Mutating a minibinder against a bacterial DUF1579 protein

A tryptophan sits among the strands that form the binding site on this bacterial DUF1579 domain-containing protein. Leucine, valine and phenylalanine add nonpolar surface, while asparagines in the loops offer hydrogen bonds.

The target sequence: MRKILTGIILIFSITTLVAQDATCTCCTEAHSEFDFWIGNWDVTLPNGAKAGENTITKEQGGCVIKESWTSANGNFTGTSYNFYDTNTKQWEQLWLDVAGTILKLKGERIDNQMILRSDPAVQEDGTIRVQQISYTLNEDGSIRQLWEVLQDEVAVSVLFDGMYKKKI

The starting minibinder, 77 residues long: GKKKVKITATATVKSKNPEDNGPLWQFTMTEPMTADDEKIEKEKEKIRKEAEEFAKRYAGDDDKIEVDVKVEEEEID

A model of the two together, with the target as the first chain:
Amino acid sequence: MRKILTGIILIFSITTLVAQDATCTCCTEAHSEFDFWIGNWDVTLPNGAKAGENTITKEQGGCVIKESWTSANGNFTGTSYNFYDTNTKQWEQLWLDVAGTILKLKGERIDNQMILRSDPAVQEDGTIRVQQISYTLNEDGSIRQLWEVLQDEVAVSVLFDGMYKKKI
Amino acid sequence: GKKKVKITATATVKSKNPEDNGPLWQFTMTEPMTADDEKIEKEKEKIRKEAEEFAKRYAGDDDKIEVDVKVEEEEID
């Protein structure tokens, strides 16, 4: 007696379609590279004093990571939008705050760090300064955010140094 | 004569509210230079003002800004 196996092909085709992630444009491995930053964070300075709180959310179907920063007394706030540009294969950040600061950064994930840099600024003496923000994921899940001015690849200023710990 | 120095401004933003604990913001700016004493003193004042101006961008009206400027001779060699 001949077995009817033709229906098996249709079942596998349906299963294959259900298993595909093709409908999630920003679910690639590259888009997940900054996901370690997602969360609600208490942020402290190196001396242990509270610097502020940061809320990081993944939005627009995974295409945007939004930062909402509030200083410890609530008087300084800022927002950033972070995204992976598939054309350039770089991460970008746009920072905007209540003081009217606009900071535009580009970079990439390297191991346990997201490293973002401004465009170079040529100084009067011909040296080049770049702002760099690095986000270092530690093994305990904490994050160090270090915002520096580099002159010829050497840090000459530290504009922020904060330790992120998840709010409980 | 000229000295090789590193001039560092440390700026601290503190709330004037006594119930707030610790700094709201703290950062450093550094200027390495080789110069005579007169130029070093001018640079100390310049970097102090730059640090104050940067801190004001992140400080509210009631916040206190403190800037400390340190000069270190970089090269004994």
């Amino acid at each position: 007696m001949r077995k009817i196996l033709t229906g098996i092909i249709l079942i596998f085709s349906i299963t294959t379609l259900v298993a595909q992630d093709a409908t999630c444009t920003c679910c690639t491995e590259a888009h997940s590279e900054f996901d370690f930053w997602i969360g609600n964070w208490d942020v402290t300075l190196p001396n242990g004093a509270k610097a502020g709180e940061n809320t990081i959310t993944k939005e627009q179907g995974g295409c945007v990571i939004k930062e909402s920063w509030t200083s410890a007394n609530g008087n300084f706030t800022g927002t950033s939008y972070n995204f992976y540009d598939t054309n350039t294969k770089q991460w970008e950040q746009l920072w905007l705050d209540v003081a009217g600061t606009i900071l535009k950064l580009k970079g990439e994930r390297i191991d346990n760090q997201m490293i973002l840099r401004s465009d170079p600024a040529v100084q009067e003496d011909g040296t080049i300064r770049v702002q760099q923000i690095s986000y270092t994921l530690n093994e305990d899940g904490s994050i160090r955010q270090l915002w520096e001015v580099l002159q010829d690849e050497v840090a000459v200023s530290v504009l922020f140094d904060g330790m992120y710990k998840k709010k409980i | 004569g000229k000295k090789k120095v590193k001039i560092t401004a440390t700026a601290t933003v503190k709330s004037k509210n006594p119930e707030d604990n610790g700094p709201l913001w703290q950062f450093t700016m550094t200027e390495p230079m080789t110069a005579d004493d007169e130029k070093i003193e001018k640079e100390k004042e310049k970097i102090r003002k730059e640090a104050e101006e940067f801190a004001k961008r992140y400080a509210g009206d009631d916040d206190k800004i403190e800037v400390d400027v340190k000069v270190e001779e970089e090269e004994i060699d």

Every verdict on binding here, like every structure, comes from computation rather than measurement. Each round mutates the working design, meaning the best so far. Mutated residues belong to the binder, and the partners they touch belong to the target.

1. Problem: Binder Leu24 rests on target Asn73, Gln26 brushes Leu45 and Leu159, Thr30 hydrogen-bonds to Val156 and Ser157, and Arg57 meets Ala99 and Thr101. What does L24H+Q26I+T30I+R57L do? Solution: It is predicted to diminish binding greatly. No reliable pose emerges; losing the polar side chains at 30 and 57 may contribute.

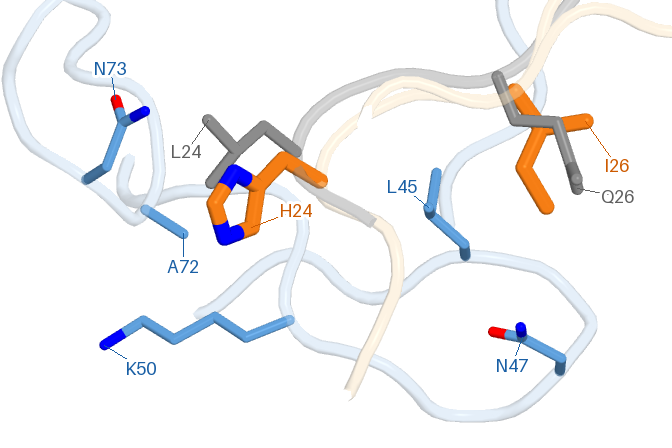
L24H+Q26I near target Leu45 and Asn73, with old side chains gray, new ones orange and target residues blue. The close-ups each come from a single predicted structure, whose polar contacts are dashed; the discussion ignores those that don't recur across predictions.

2. Problem: Binder Glu31 forms a salt bridge with Arg129, and Arg57, on the helix, hydrogen-bonds to Thr101. How does E31I+R57Q fare? Solution: It comes out far behind in the prediction, with its placement uncertain. Isoleucine cannot form a salt bridge, and glutamine may be too short to replace arginine.

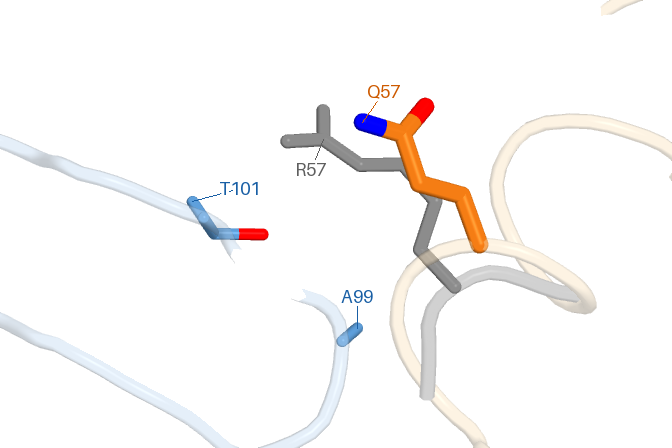
R57Q laid onto the earlier pose, beside target Ala99 and Thr101.

3. Problem: What follows from S15T+L24T+T28Y+M29I? Ser15 has no steady partner, Leu24 touches Asn73, Thr28 pairs backbones with Val158, and Met29 grazes Val156, Ser157 and Leu159. Solution: The set is computed to be very unfavorable and yields no dependable complex. A bulky tyrosine might disturb the strand pairing.

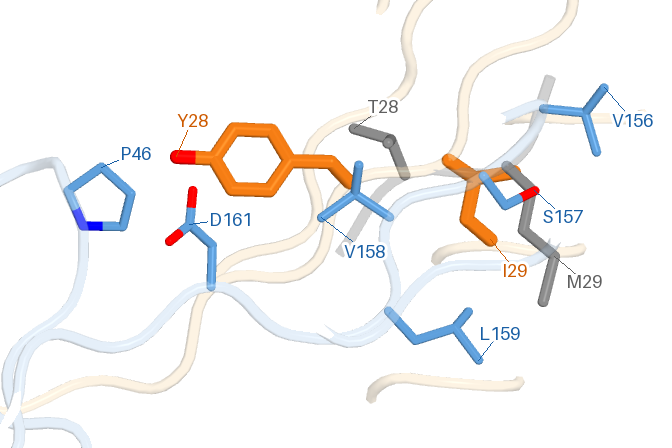
T28Y+M29I along target Val156, Ser157, Val158 and Leu159.

4. Problem: Binder Leu24 contacts Asn73, Phe27 leans on Leu159, and Glu31 pairs with Arg129. Where does L24E+F27A+E31R land? Solution: It comes out far behind in the prediction, without a settled pose. Placing a positive charge opposite target Arg129 is one plausible cause.

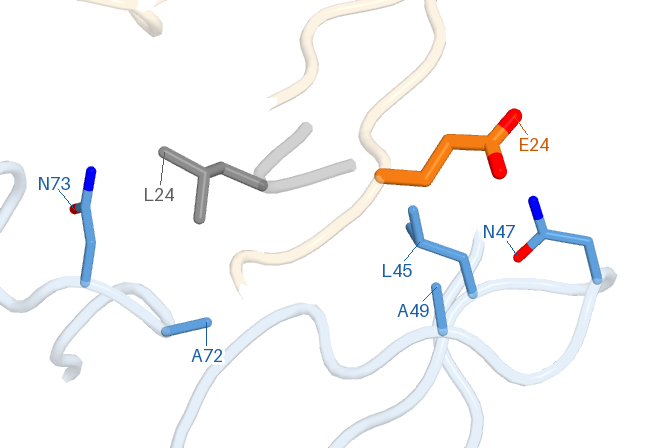
L24E laid onto the earlier pose, near target Ala72 and Asn73.

5. Problem: Binder Met29 skims the target strand, Phe54 lies against Trp147 and Leu159, and Arg57 reaches Ala99 and Thr101. What about M29K+F54L+R57L? Solution: These mutations are predicted to diminish binding sharply. The geometry is unresolved, but leucine may cover the target tryptophan less well than an aromatic ring does.

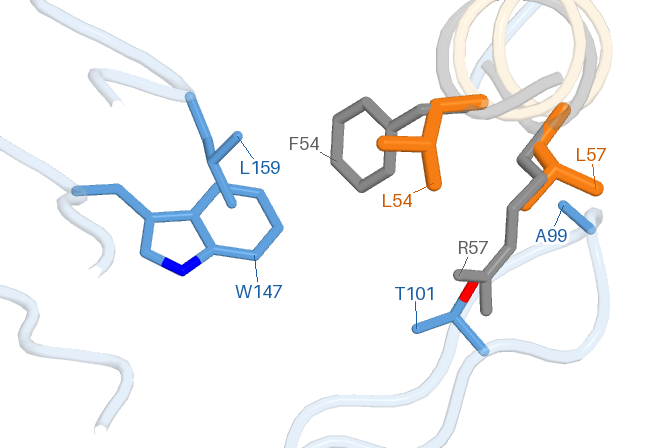
F54L+R57L laid onto the earlier pose, with target Ala99, Thr101, Trp147 and Leu159.

6. Problem: Binder Phe27 covers Leu159, and Asp63 hydrogen-bonds to Asn73. How does F27Q+D63T compare? Solution: The pair is computed to be strongly unfavorable, leaving no trustworthy pose. An amide may suit the nonpolar leucine poorly, and threonine may not reproduce the aspartate's bond.

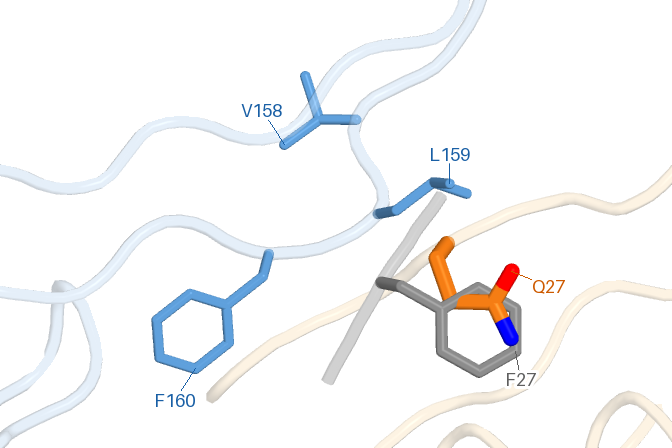
F27Q beside target Val158, Leu159 and Phe160.

7. Problem: Binder Pro23 touches Leu45 and Ala49, Trp25 meets Trp69, Phe160 and the Leu159 backbone, Phe27 contacts Leu159, and Tyr58 rests on Phe76. What does P23W+W25G+F27M+Y58H bring? Solution: The variant comes out far behind in the prediction and cannot be placed reliably. Glycine probably leaves a gap over target Phe160 and loosens the binder strand.

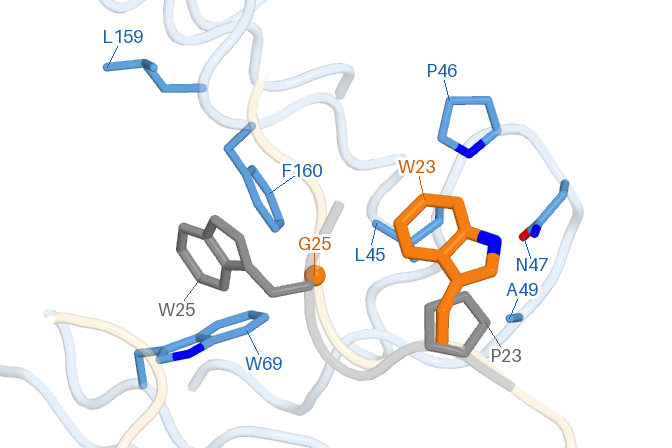
P23W+W25G laid onto the earlier pose, near target Leu45, Trp69 and Phe160.

8. Problem: Binder Leu24 and Asp63 both engage Asn73, by packing and hydrogen bonding respectively. What happens with L24Y+D63Q? Solution: It is computed to be unfavorable. Tyr24 only grazes Leu45, Gln63 has no steady partner, and binder Arg57 loses its bond to Thr101. Releasing target Asn73 from both positions likely matters.

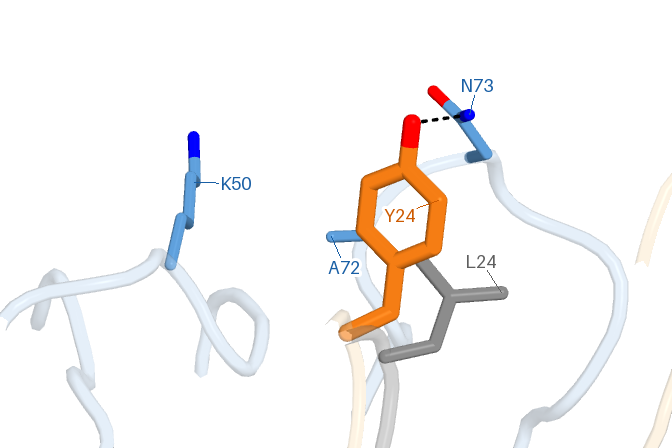
L24Y near target Lys50, Ala72 and Asn73.

9. Problem: Binder Glu31 pairs with Arg129, while Arg57 contacts Ala99 and Thr101. What is the effect of E31F+R57S? Solution: It is predicted to diminish binding severely. No clear pose forms, perhaps because phenylalanine lacks the charge and serine the reach of the original residues.

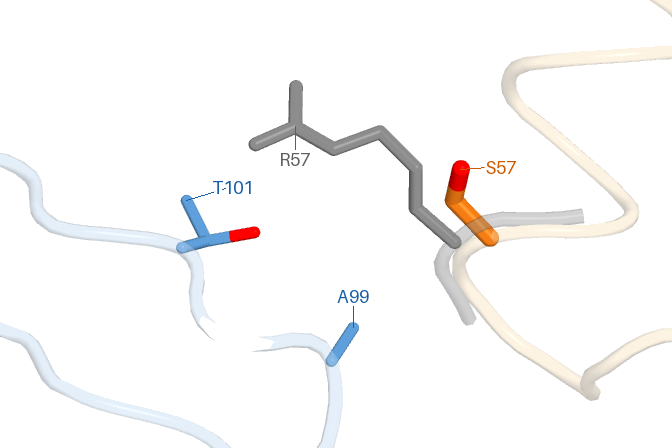
R57S laid onto the earlier pose, with target Ala99 and Thr101.

10. Problem: Binder Pro23 sits on Leu45 and Ala49, Thr30 bonds to Val156 and Ser157, and Phe54 covers Trp147 and Leu159. How does P23E+T30Q+F54M do? Solution: In the prediction it comes out far behind, and its contacts are uncertain. Losing a strand-favoring threonine or the flat ring at 54 could be responsible.

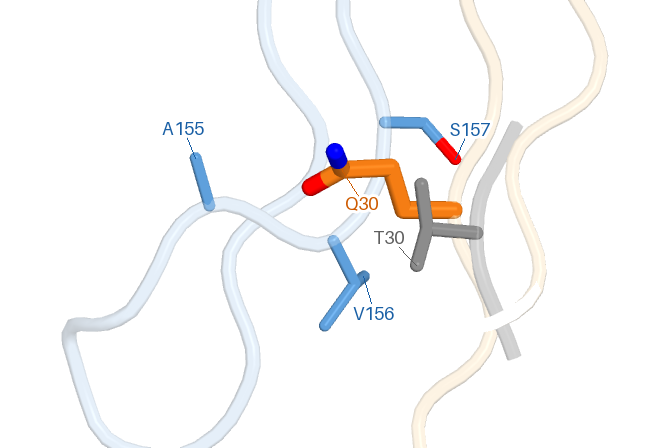
T30Q beside target Ala155, Val156 and Ser157.

11. Problem: Binder Gln26 and Met29 lightly touch Leu159 and nearby residues, while Thr28 pairs with Val158. What comes of Q26F+T28W+M29E? Solution: The combination is computed to be highly unfavorable, with no convincing complex. As in round 3, a large ring at 28 may crowd the paired strands, though position 29 changes both times too.

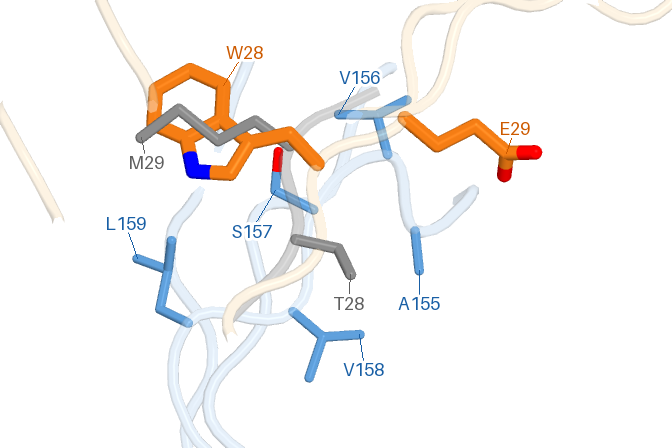
T28W+M29E laid onto the earlier pose, along target Val156 through Leu159.

12. Problem: Binder Leu24 meets Asn73, Thr30 holds Val156 and Ser157, and Phe54 lies on Trp147 and Leu159. Where does L24Y+T30R+F54Q stand? Solution: It comes out far behind in the prediction, so the start remains the working design. The pose is unreliable; polar glutamine plausibly mismatches the nonpolar patch around target Trp147.

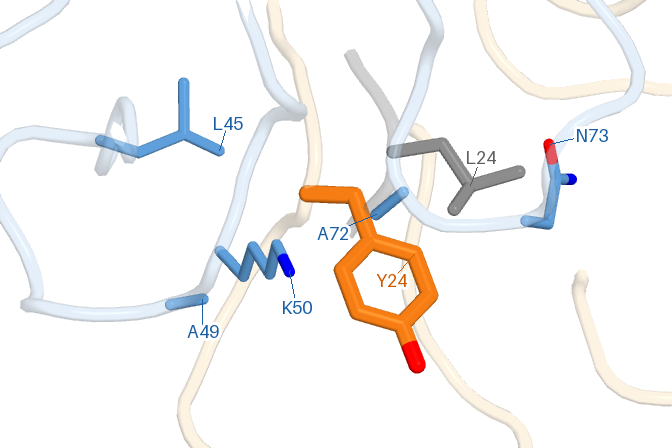
L24Y among target Leu45, Lys50, Ala72 and Asn73.

13. Problem: Binder Leu24 touches Asn73, and Trp25 lies against Trp69 and Phe160 while bonding to the Leu159 backbone. What does L24F+W25F do? Solution: It is predicted to boost binding and becomes the working design. Phe24 spans Ala72 and Asn73, whereas Phe25 keeps only Phe160. Broader coverage of the target loop may outweigh the contacts given up.

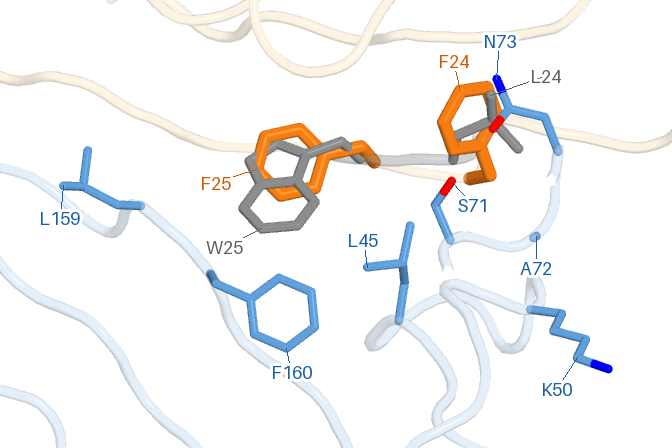
L24F+W25F with target Ala72, Asn73, Leu159 and Phe160.

14. Problem: Binder Pro23 now just skims the loop around Asn47, Phe27 rests on Leu159, Met29 on Ser157, and Glu31 pairs with Arg129. How does P23E+F27A+M29L+E31Q fare? Solution: It is computed to be favorable, and all four mutations carry forward. Glu23 hydrogen-bonds to Asn47, Ala27 still meets Leu159, Leu29 makes only light contact, and Gln31 hydrogen-bonds to Arg129. The new loop bond may help, and neither the ring at 27 nor the salt bridge appears essential.

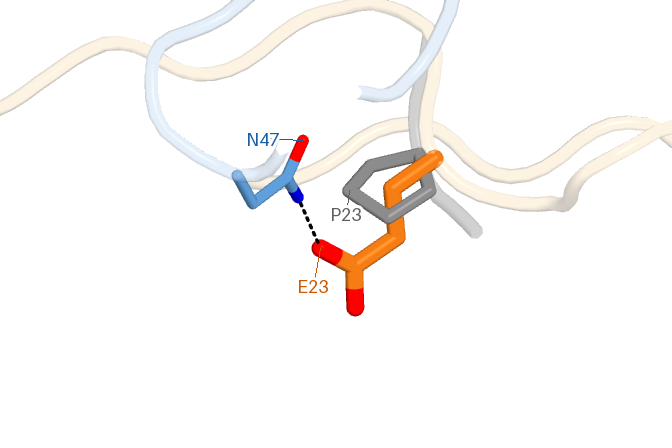
P23E beside target Asn47.

15. Problem: Binder Asp20 and Ile76 lack steady partners, and Thr28 pairs backbones with Val158. What about D20E+T28S+I76V? Solution: This set comes out ahead in the prediction and is kept. Ser28 preserves the pairing, and Glu20 and Val76 make no lasting contact, so the contacts do not explain the gain.

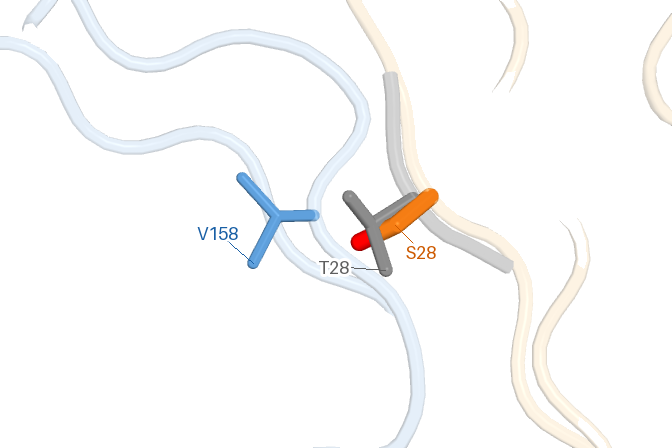
T28S beside target Val158.

16. Problem: Binder Phe24 covers Ala72 and Asn73, and Leu29 brushes Val156, Ser157 and Leu159. What follows from F24L+L29M? Solution: Restoring these starting residues is predicted to diminish binding greatly, and the pair is dropped. Leu24 reaches only Asn73, Met29 settles on Ser157, and binder Thr30 loses its bond to Ser157. Reduced loop coverage may be to blame, although neither mutation is tested alone.

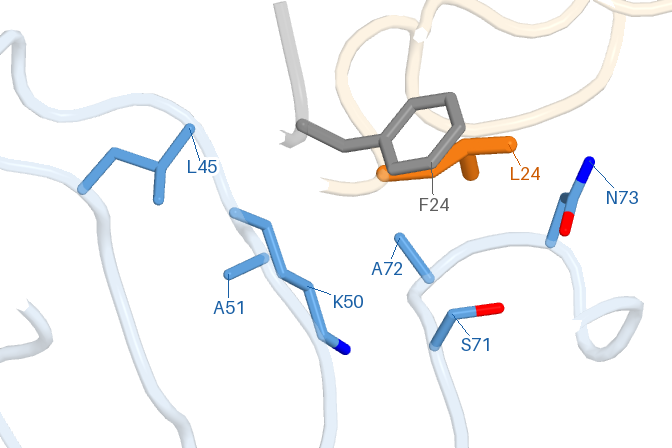
F24L near target Ser71, Ala72 and Asn73.

17. Problem: Binder Gln26 grazes Leu45 and Leu159, Thr30 bonds to Val156 and Ser157, and Gln31 now only brushes Arg129. How does Q26N+T30D+Q31Y compare? Solution: It is computed to be very unfavorable and is set aside. Asn26 and Tyr31 stay peripheral, and binder Leu29 moves against Ser157. Asp30 retains backbone pairing and packing with Val156 but loses the additional Val156 bond and the Ser157 bond. A likely factor is that aspartate cannot donate a hydrogen bond as threonine's hydroxyl does.

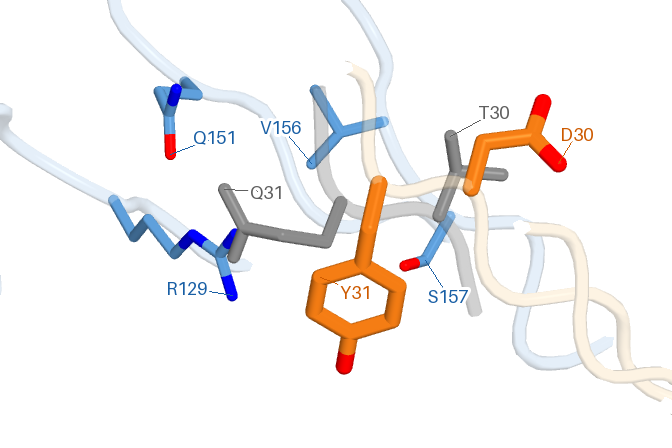
T30D+Q31Y with target Arg129, Val156 and Ser157.

18. Problem: Binder Phe24 lies over Ala72 and Asn73, and Phe25 against Phe160. What does F24M+F25H bring? Solution: The pair comes out ahead in the prediction and is adopted. Met24 contacts Ser71 and Asn73, while His25 keeps Phe160 and bonds to the Leu159 backbone. Binder Glu23 gains packing with Leu45 and Ala49 and a backbone bond with Lys50, though Thr30 loses its Val156 packing and Ser157 bond. Histidine may help by offering, like the original tryptophan, both a ring and a hydrogen-bond donor.

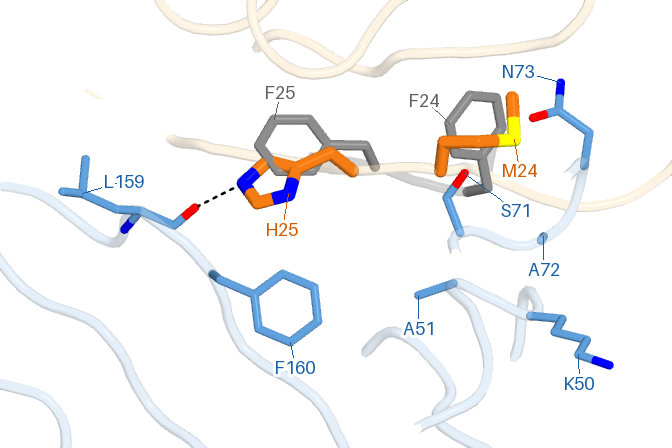
F24M+F25H with target Ser71, Asn73, Leu159 and Phe160.

The round 18 design is the best overall and comes out far ahead of the start in the prediction. It carries D20E+P23E+L24M+W25H+F27A+T28S+M29L+E31Q+I76V.

Its sequence: GKKKVKITATATVKSKNPEENGEMHQASLTQPMTADDEKIEKEKEKIRKEAEEFAKRYAGDDDKIEVDVKVEEEEVD

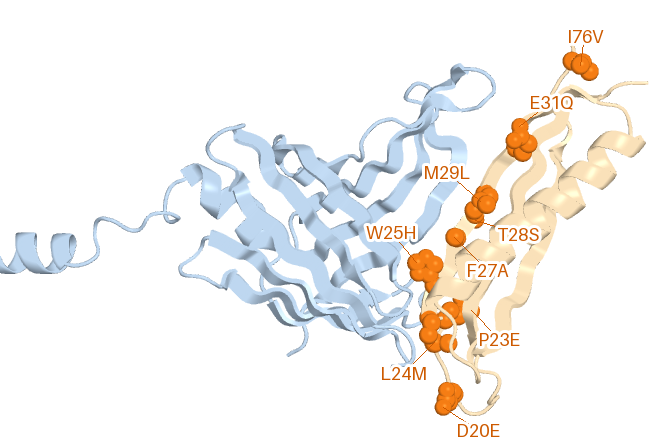
The whole final complex, with the target pale blue, the binder pale orange and side chains that differ from the start as orange spheres.

The predictions favor a binder strand that pairs its backbone with target Val158 and Val156, using a small residue such as serine at 28 and threonine at 30. Earlier in the binder, they favor glutamate at 23 for target Asn47, methionine or phenylalanine at 24 to reach beyond target Asn73, and a ring at 25 against target Phe160, with histidine also bonding to the target backbone. Alanine suffices at 27. In the final model, binder Phe54 covers target Trp147 and Leu159, binder Tyr58 covers target Phe76, and binder Asp62 and Asp63 hydrogen-bond to the target loop bearing Asn73 and Asn75.

The predictions argue against large rings at 28, glycine at 25, and replacing binder Thr30, Phe54 or Asp63. Every set that replaces binder Arg57 also falls far behind, although it is not among the final contacts. Because mutations always come in groups, these preferences remain inferences: P23E and F27A each appear in a strongly unfavorable set, yet both belong to the design the predictions favor most.